# Substitutions in a minibinder against an SprT-like domain

The binder covers a mixed surface of helices, strands and loops on an SprT-like domain-containing protein from Bacteria candidate phyla. Aromatic and aliphatic side chains lie there among histidines, arginines and lysines.

Target sequence: MSDILDPRHEALVAHLFTRACMVLGMPGFELRPLRRRVRGVGKLHSYKLGYTKLGEKRVTVDLYTPRTMKPRKLDAILRVICHEFAHHQAPPRVYRHGFRLVRMAHHPPFWMQYKKNVAALVRDESLGRYFSAPTP

Starting binder, 65 residues: MSEEEPEELEERVGRSFHERYGRLKPDSPAWRRAVRRIAREHGVPVLAAREAAITFAFEWRLRNQ

Folding the sequences together gives this model.
């Protein structure tokens, strides 16, 4: 298998990512597709849908389903992008618990920012059409 | 939690919650009691256990979409 399983899918995602950066005010960010070579990784304990590092203008996202390596739904990819951008916009906070410090990345301000990001993309004329209603 | 990375701890707490209590309706009384139980078991603030449960459910829902 070559390194790019579905070039049209990846090109479309790259285009949508560029638009998302403009909508969310995240200039200079780069999308990095996660590269995997085997099916079944999604059952692994440490599998991640995407990640980012504070201090780097890069978001890494898995563009394919972990078990079958099929193109992910575009709204799922866009939601992961919103999630990763929220880490930059609402950085982790440190909380006290007894005599220990607990660092929380997914604190309430993070989830508020995530929801704002999703709402902004849903309202965008170019990106909004890729969002479907949430299902249980 | 001694030397565990914050994301690893969050994932462990969230998975622990999901395995036993993932069927409970979010923010129901039973769900809230389960969050407090998990918080005690893992030695984390109730808020941290709550957010770990929410985060794991978010990632679980999306992983095959």
């Amino acid at each position: 298998m070559s390194d790019i399983l579905d070039p049209r899918h990846e090109a479309l995602v790259a285009h949508l990512f560029t638009r998302a950066c403009m909508v969310l005010g995240m200039p200079g960010f780069e999308l990095r597709p996660l590269r995997r070579r085997v099916r079944g990784v999604g059952k692994l304990h440490s599998y991640k849908l995407g990640y980012t590092k504070l201090g780097e203008k890069r978001v890494t996202v898995d563009l394919y389903t972990p078990r079958t390596m099929k193109p992910r739904k575009l709204d799922a990819i866009l939601r992961v992008i919103c999630h990763e951008f929220a880490h930059h916009q609402a950085p982790p906070r440190v909380y006290r618990h007894g005599f220990r410090l607990v660092r929380m990345a997914h604190h309430p301000p993070f989830w508020m920012q995530y929801k704002k990001n999703v709402a902004a993309l849903v309202r965008d004329e170019s990106l909004g059409r890729y969002f479907s209603a949430p299902t249980p | 939690m001694s030397e565990e990375e914050p994301e690893e701890l969050e994932e462990r707490v969230g998975r622990s919650f999901h395995e036993r209590y993932g069927r409970l309706k979010p923010d129901s009384p039973a769900w809230r009691r389960a969050v407090r139980r998990i918080a005690r078991e893992h030695g984390v603030p109730v808020l941290a256990a709550r957010e770990a449960a929410i985060t794991f459910a978010f990632e679980w829902r999306l992983r095959n979409q």

The binder's third helix supplies most of the starting interface, running from target M104 and P108, past W111 and H83, to A76 and R72. Its first helix touches target R103 and H106, and its last residue, Q65, makes a backbone-to-backbone hydrogen bond with target K73. All structures and effects on binding are a prediction model's presumably reasonable estimates, not measurements.

Each candidate makes one substitution in the baseline, the best design so far.

## 1. L47F

Binder L47, in helix 3, rests against target M104 and P108. Phenylalanine here is predicted to destabilize the complex severely, so leucine stays. The binder can no longer be placed with confidence; perhaps the rigid ring fits poorly in the space leucine occupies.

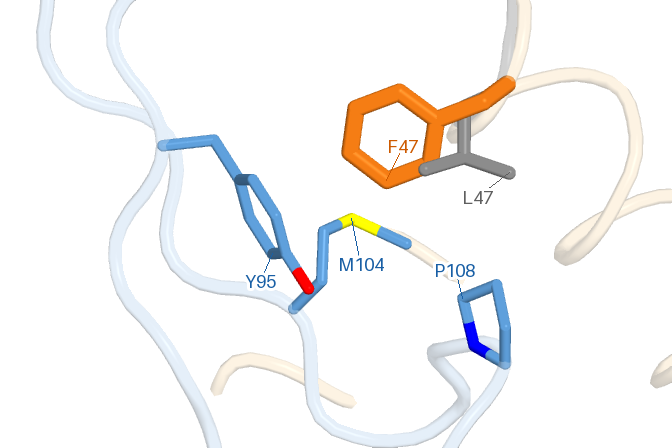
L47F beside target Y95, M104 and P108, with the old side chain gray, the new one orange and target residues blue. Each close-up shows one of several predicted models, with close polar atoms joined by dashes; the text goes by what most predictions agree on, which may be fewer bonds.

## 2. A48F

The next binder residue, A48, only grazes target M104. Replacing it with phenylalanine is predicted to stabilize the complex, and A48F enters the baseline. The ring lies against target V102 and M104, while binder E51 gains contact with target P108. The larger side chain probably covers nonpolar surface that alanine leaves exposed.

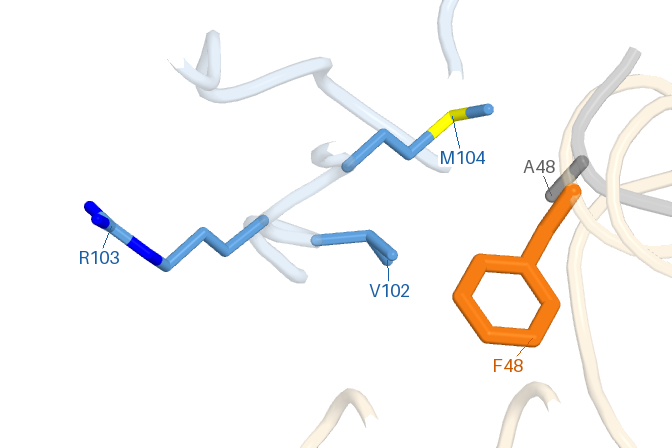
A48F with target V102, R103 and M104.

## 3. L62E

Near the end of helix 3, L62 contacts target L49, A76 and R79, and its backbone hydrogen-bonds to target R72. A large destabilization is predicted for glutamate, which is dropped. No reliable binding arrangement emerges. Despite the nearby arginines, partly burying a carboxylate is probably costly.

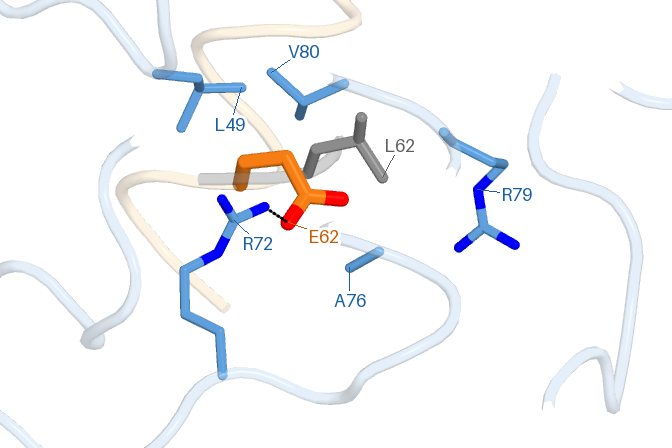
L62E with target L49, R72, A76 and R79.

## 4. P45A

P45, in a binder loop, touches target H97. Alanine leaves predicted stability about the same, and the baseline keeps proline. A45 still touches that histidine and adds a backbone hydrogen bond to it, while binder G43 loses one to target R100. The two changes may cancel.

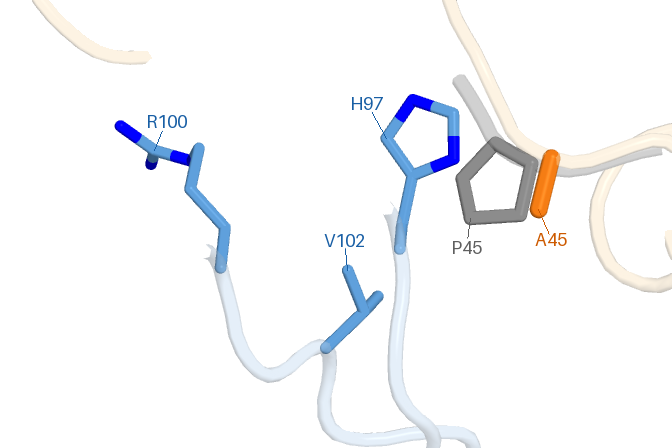
P45A near target H97, R100 and V102.

## 5. F58I

F58, in helix 3, sits among the rings of target H83, W111 and Y114. Isoleucine is predicted to destabilize the complex greatly and is discarded. The binder's placement becomes uncertain. A shorter, branched side chain probably cannot replace a broad ring in this aromatic cluster.

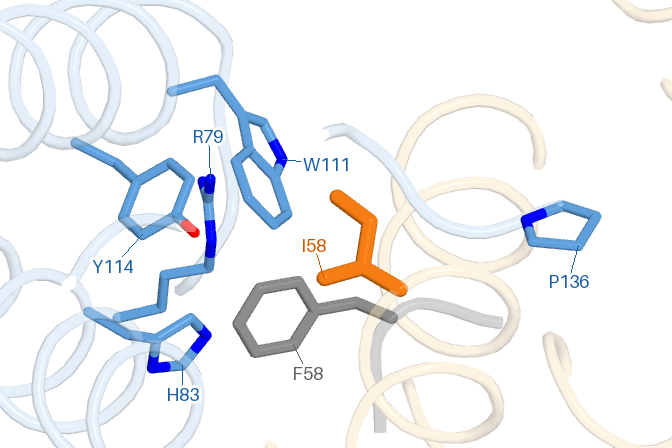
F58I with target H83, W111 and Y114.

## 6. E51N

Binder E51, in helix 3, lies against target M104, H106 and P108 and hydrogen-bonds to target W111. With asparagine, the complex is predicted to be about as stable, so glutamate remains. N51 touches target H106 and bonds to its backbone, and binder R63 gains contact with target L44. These gains may offset the contacts that the shorter side chain gives up.

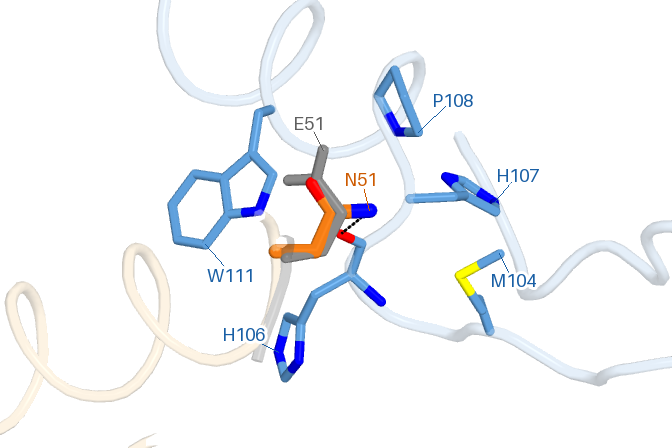
E51N with target M104, H106, P108 and W111.

## 7. R63H

At the end of helix 3, R63 leans on target Y47, and its backbone hydrogen-bonds to target R72. Histidine is predicted to destabilize the complex sharply, and the baseline stands. H63 instead touches target L44, L49 and P66, and binder Q65 loses its bond to target K73. This suggests that the binder's tail slips out of position.

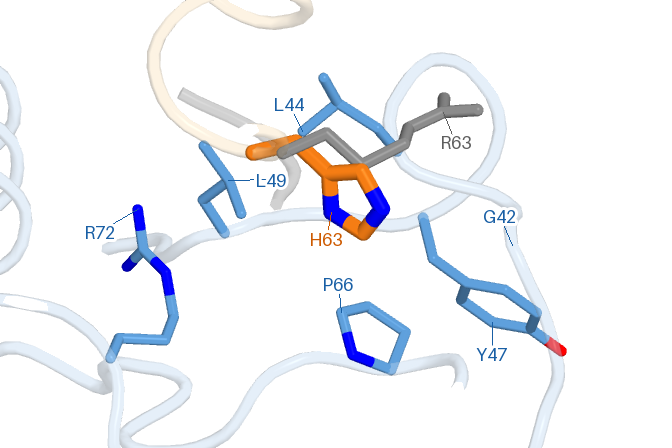
R63H with target L44, Y47, L49, P66 and R72.

## 8. F58V

This candidate puts valine where F58 meets target H83, W111 and Y114. The prediction is a far less stable complex, so phenylalanine stays. As with isoleucine, there is no dependable docked structure. Hydrophobicity alone seems insufficient, although these candidates do not separate size from aromaticity.

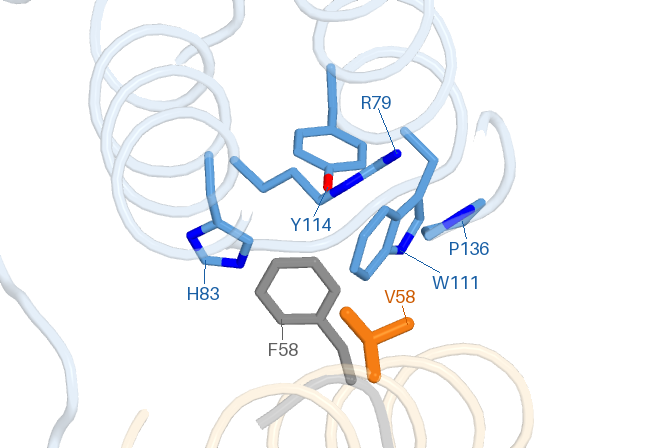
F58V with target H83, W111 and Y114.

## 9. R63L

Leucine replaces the binder arginine that contacts target Y47 and, through its backbone, R72. It is predicted to destabilize the complex heavily and is not kept. The modelled placement is too uncertain to show why, but arginine's length or charged tip may matter.

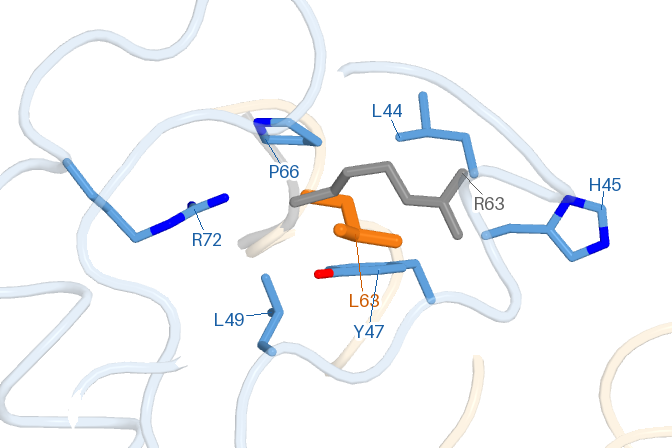
R63L with target L44, Y47, L49 and R72.

## 10. L62K

Lysine takes the place of L62, which nestles against target L49, A76 and R79. Strong destabilization is predicted, and leucine is retained. The model finds no convincing way to seat the binder. Since both charges fare badly, the position probably needs a nonpolar side chain.

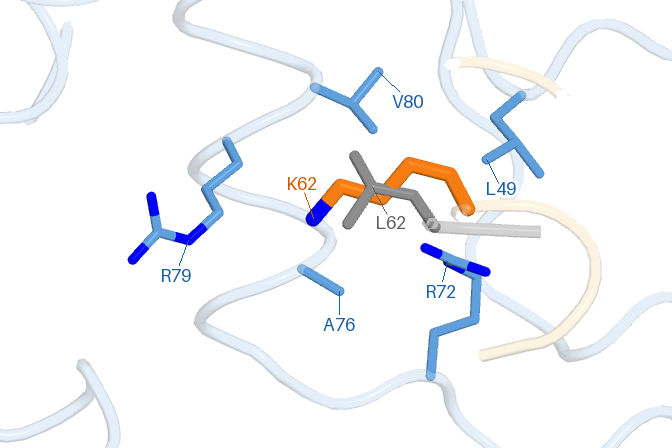
L62K with target L49, R72, A76 and R79.

## 11. E51L

Leucine is tried at E51, which touches target M104, H106 and P108 and hydrogen-bonds to W111. The substitution is predicted to destabilize the complex greatly and is set aside. L51 contacts target M104, H107 and P108 but makes no hydrogen bond. Binder L47 loses target M104, although binder E10 gains a bond to the backbone of target A105 and binder T55 reaches target W111. Position 51 seems to need a polar tip.

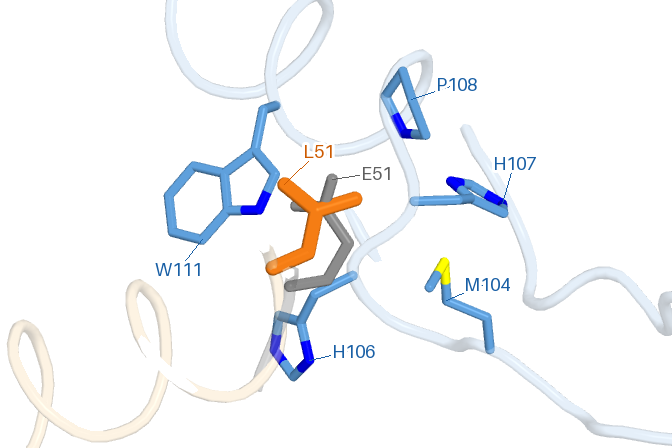
E51L with target M104, H106, H107, P108 and W111.

## 12. R61N

R61, in helix 3, only brushes target P136. Asparagine is predicted neither to stabilize nor to destabilize the complex appreciably, leaving the baseline unchanged. N61 has no consistent target contact, so this position probably contributes little.

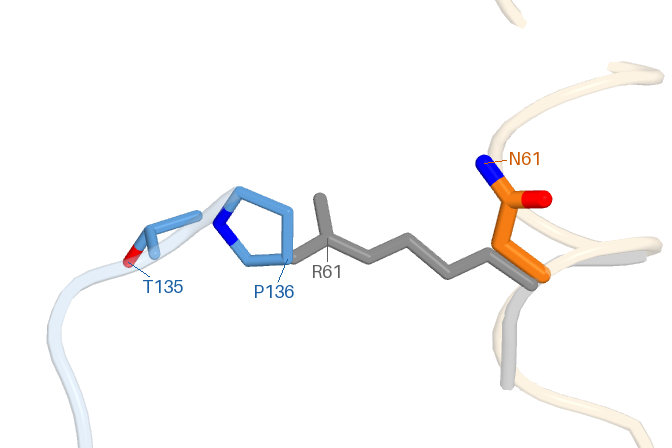
R61N near target T135 and P136.

## 13. P6Q

In the baseline's first helix, P6 makes only glancing contact with target R103. Glutamine is predicted to stabilize the complex and is carried forward with A48F. Q6 lies along target R103, which also gains a salt bridge with binder E3, while binder L62 loses contact with target L49. Removing proline may let the start of the helix settle against the arginine.

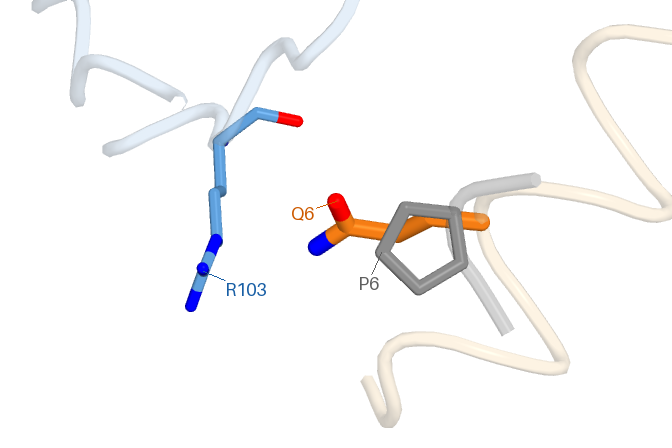
P6Q beside target R103.

## 14. R63D

In the updated baseline, R63 touches target L44 and Y47, hydrogen-bonds to the L44 backbone and keeps its own backbone bond to target R72. Aspartate brings a large predicted destabilization and is rejected. D63 forms a salt bridge with target R72 and, along with binder L62, touches target L49. However, binder E51 and Q65 lose their bonds to target W111 and K73, respectively. The salt bridge apparently cannot make up for the wider disruption.

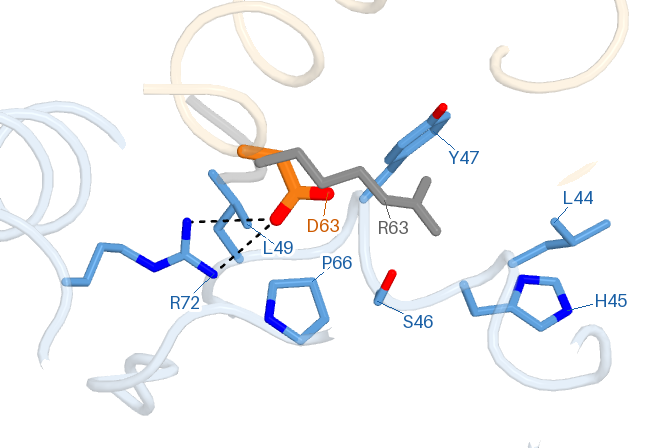
R63D with target L44, Y47, L49 and R72.

## 15. L47R

Binder L47 now contacts target Y95 as well as M104 and P108. With arginine, the complex is predicted to be far less stable, so leucine stays. R47 keeps the first two contacts but loses P108, and binder R63 loses its bond to target L44. Together with L47F, this suggests a site suited to a medium-sized aliphatic side chain.

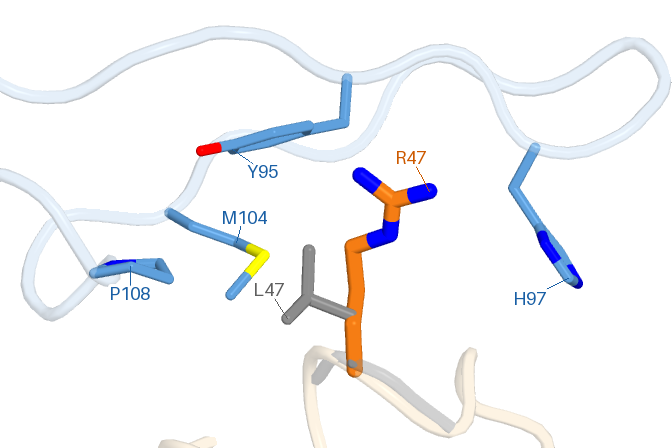
L47R with target Y95, H97, M104 and P108.

## 16. R63I

Isoleucine replaces R63, the binder's link to target L44, Y47 and R72. This is predicted to destabilize the complex severely, and arginine remains. I63 touches target Y47 and L49 with neither of the former hydrogen bonds, while binder L62 trades target R79 for L49. Arginine may be needed to hold the helix end where its backbone can bond to the target.

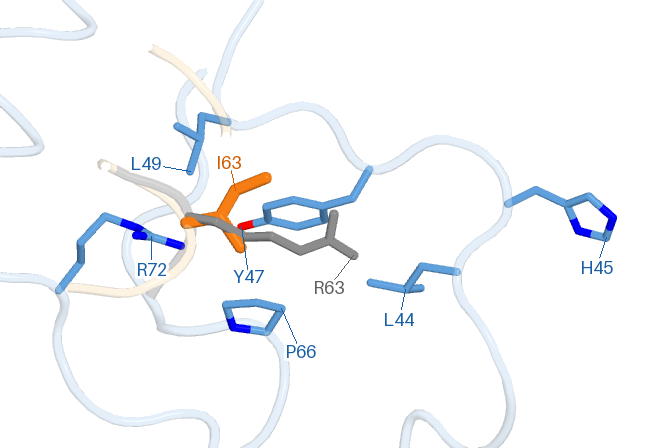
R63I with target L44, Y47, L49 and R72.

## 17. E59W

E59, in helix 3, scarcely reaches target L49. The model predicts that tryptophan stabilizes the complex, and E59W joins the baseline. W59 contacts target Y47, K48, L49, G50, V80 and H83. The broad indole probably fills vacant space between the target's loop and helix, outweighing binder R63's loss of its bond to target L44 and its contact with Y47.

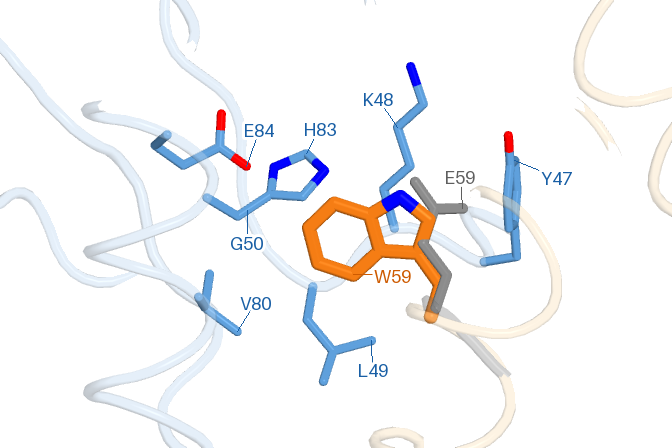
E59W with target Y47, K48, L49, G50, V80 and H83.

## 18. F48Y

Tyrosine adds a hydroxyl to binder F48, which covers target V102 and M104. Predicted stability is essentially unchanged, and phenylalanine is kept. Y48 has the same partners, though binder L62 loses target R79. The ring seems to do the work, with little help from the hydroxyl.

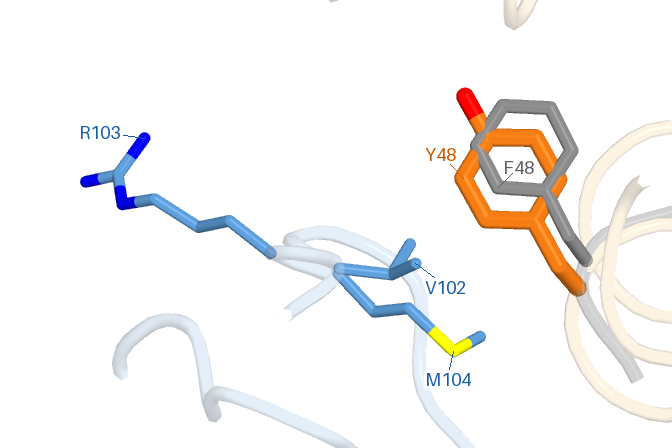
F48Y with target V102, R103 and M104.

## 19. E51Q

Binder E51 now touches target M104, H106, H107 and P108 and hydrogen-bonds to W111. Its neutral counterpart, glutamine, is predicted to stabilize the complex and is adopted. Q51 keeps the packing but bonds to the backbone of target H106 instead, and binder T55 gains contact with target W111. Glutamine plausibly combines glutamate's reach with asparagine's ability to donate a hydrogen bond, which leucine's side chain lacks.

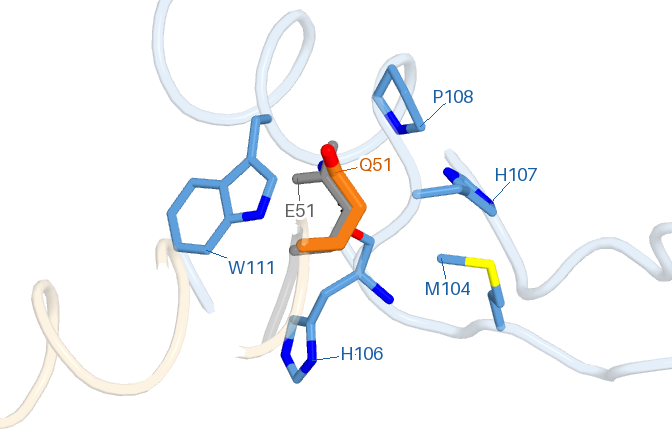
E51Q with target M104, H106, H107, P108 and W111.

## The final design

The best design carries P6Q, A48F, E51Q and E59W. Together they are predicted to stabilize the complex greatly relative to the start, and the interface is modelled with confidence.

Final sequence: MSEEEQEELEERVGRSFHERYGRLKPDSPAWRRAVRRIAREHGVPVLFARQAAITFAFWWRLRNQ

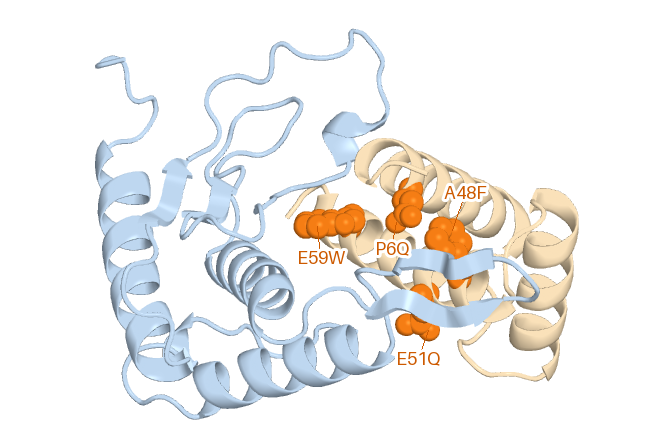
The final complex, with the target pale blue, the binder pale orange and the side chains that differ from the start as orange spheres.

## What this target wants from a binder

The predictions favor an interface carried by helix 3, with aromatic side chains at binder position 48 over target M104, at 58 among target H83, W111 and Y114, and at 59 between target L49 and V80. They favor leucine at binder positions 47 and 62, and a long polar side chain at 51, preferably glutamine. On helix 1, Q6 and E3 engage target R103.

At the binder's tail, the predictions favor backbone hydrogen bonds to target R72 and K73. Arginine at 63 far outperforms histidine, leucine, aspartate and isoleucine, although all were tried before E59W, and its backbone-only contact in the final design does not explain the preference.

The substitutions tried at binder positions 45 and 61 matter little. The predictions argue against phenylalanine or arginine at 47, leucine at 51, smaller branched residues at 58, and either charge at 62.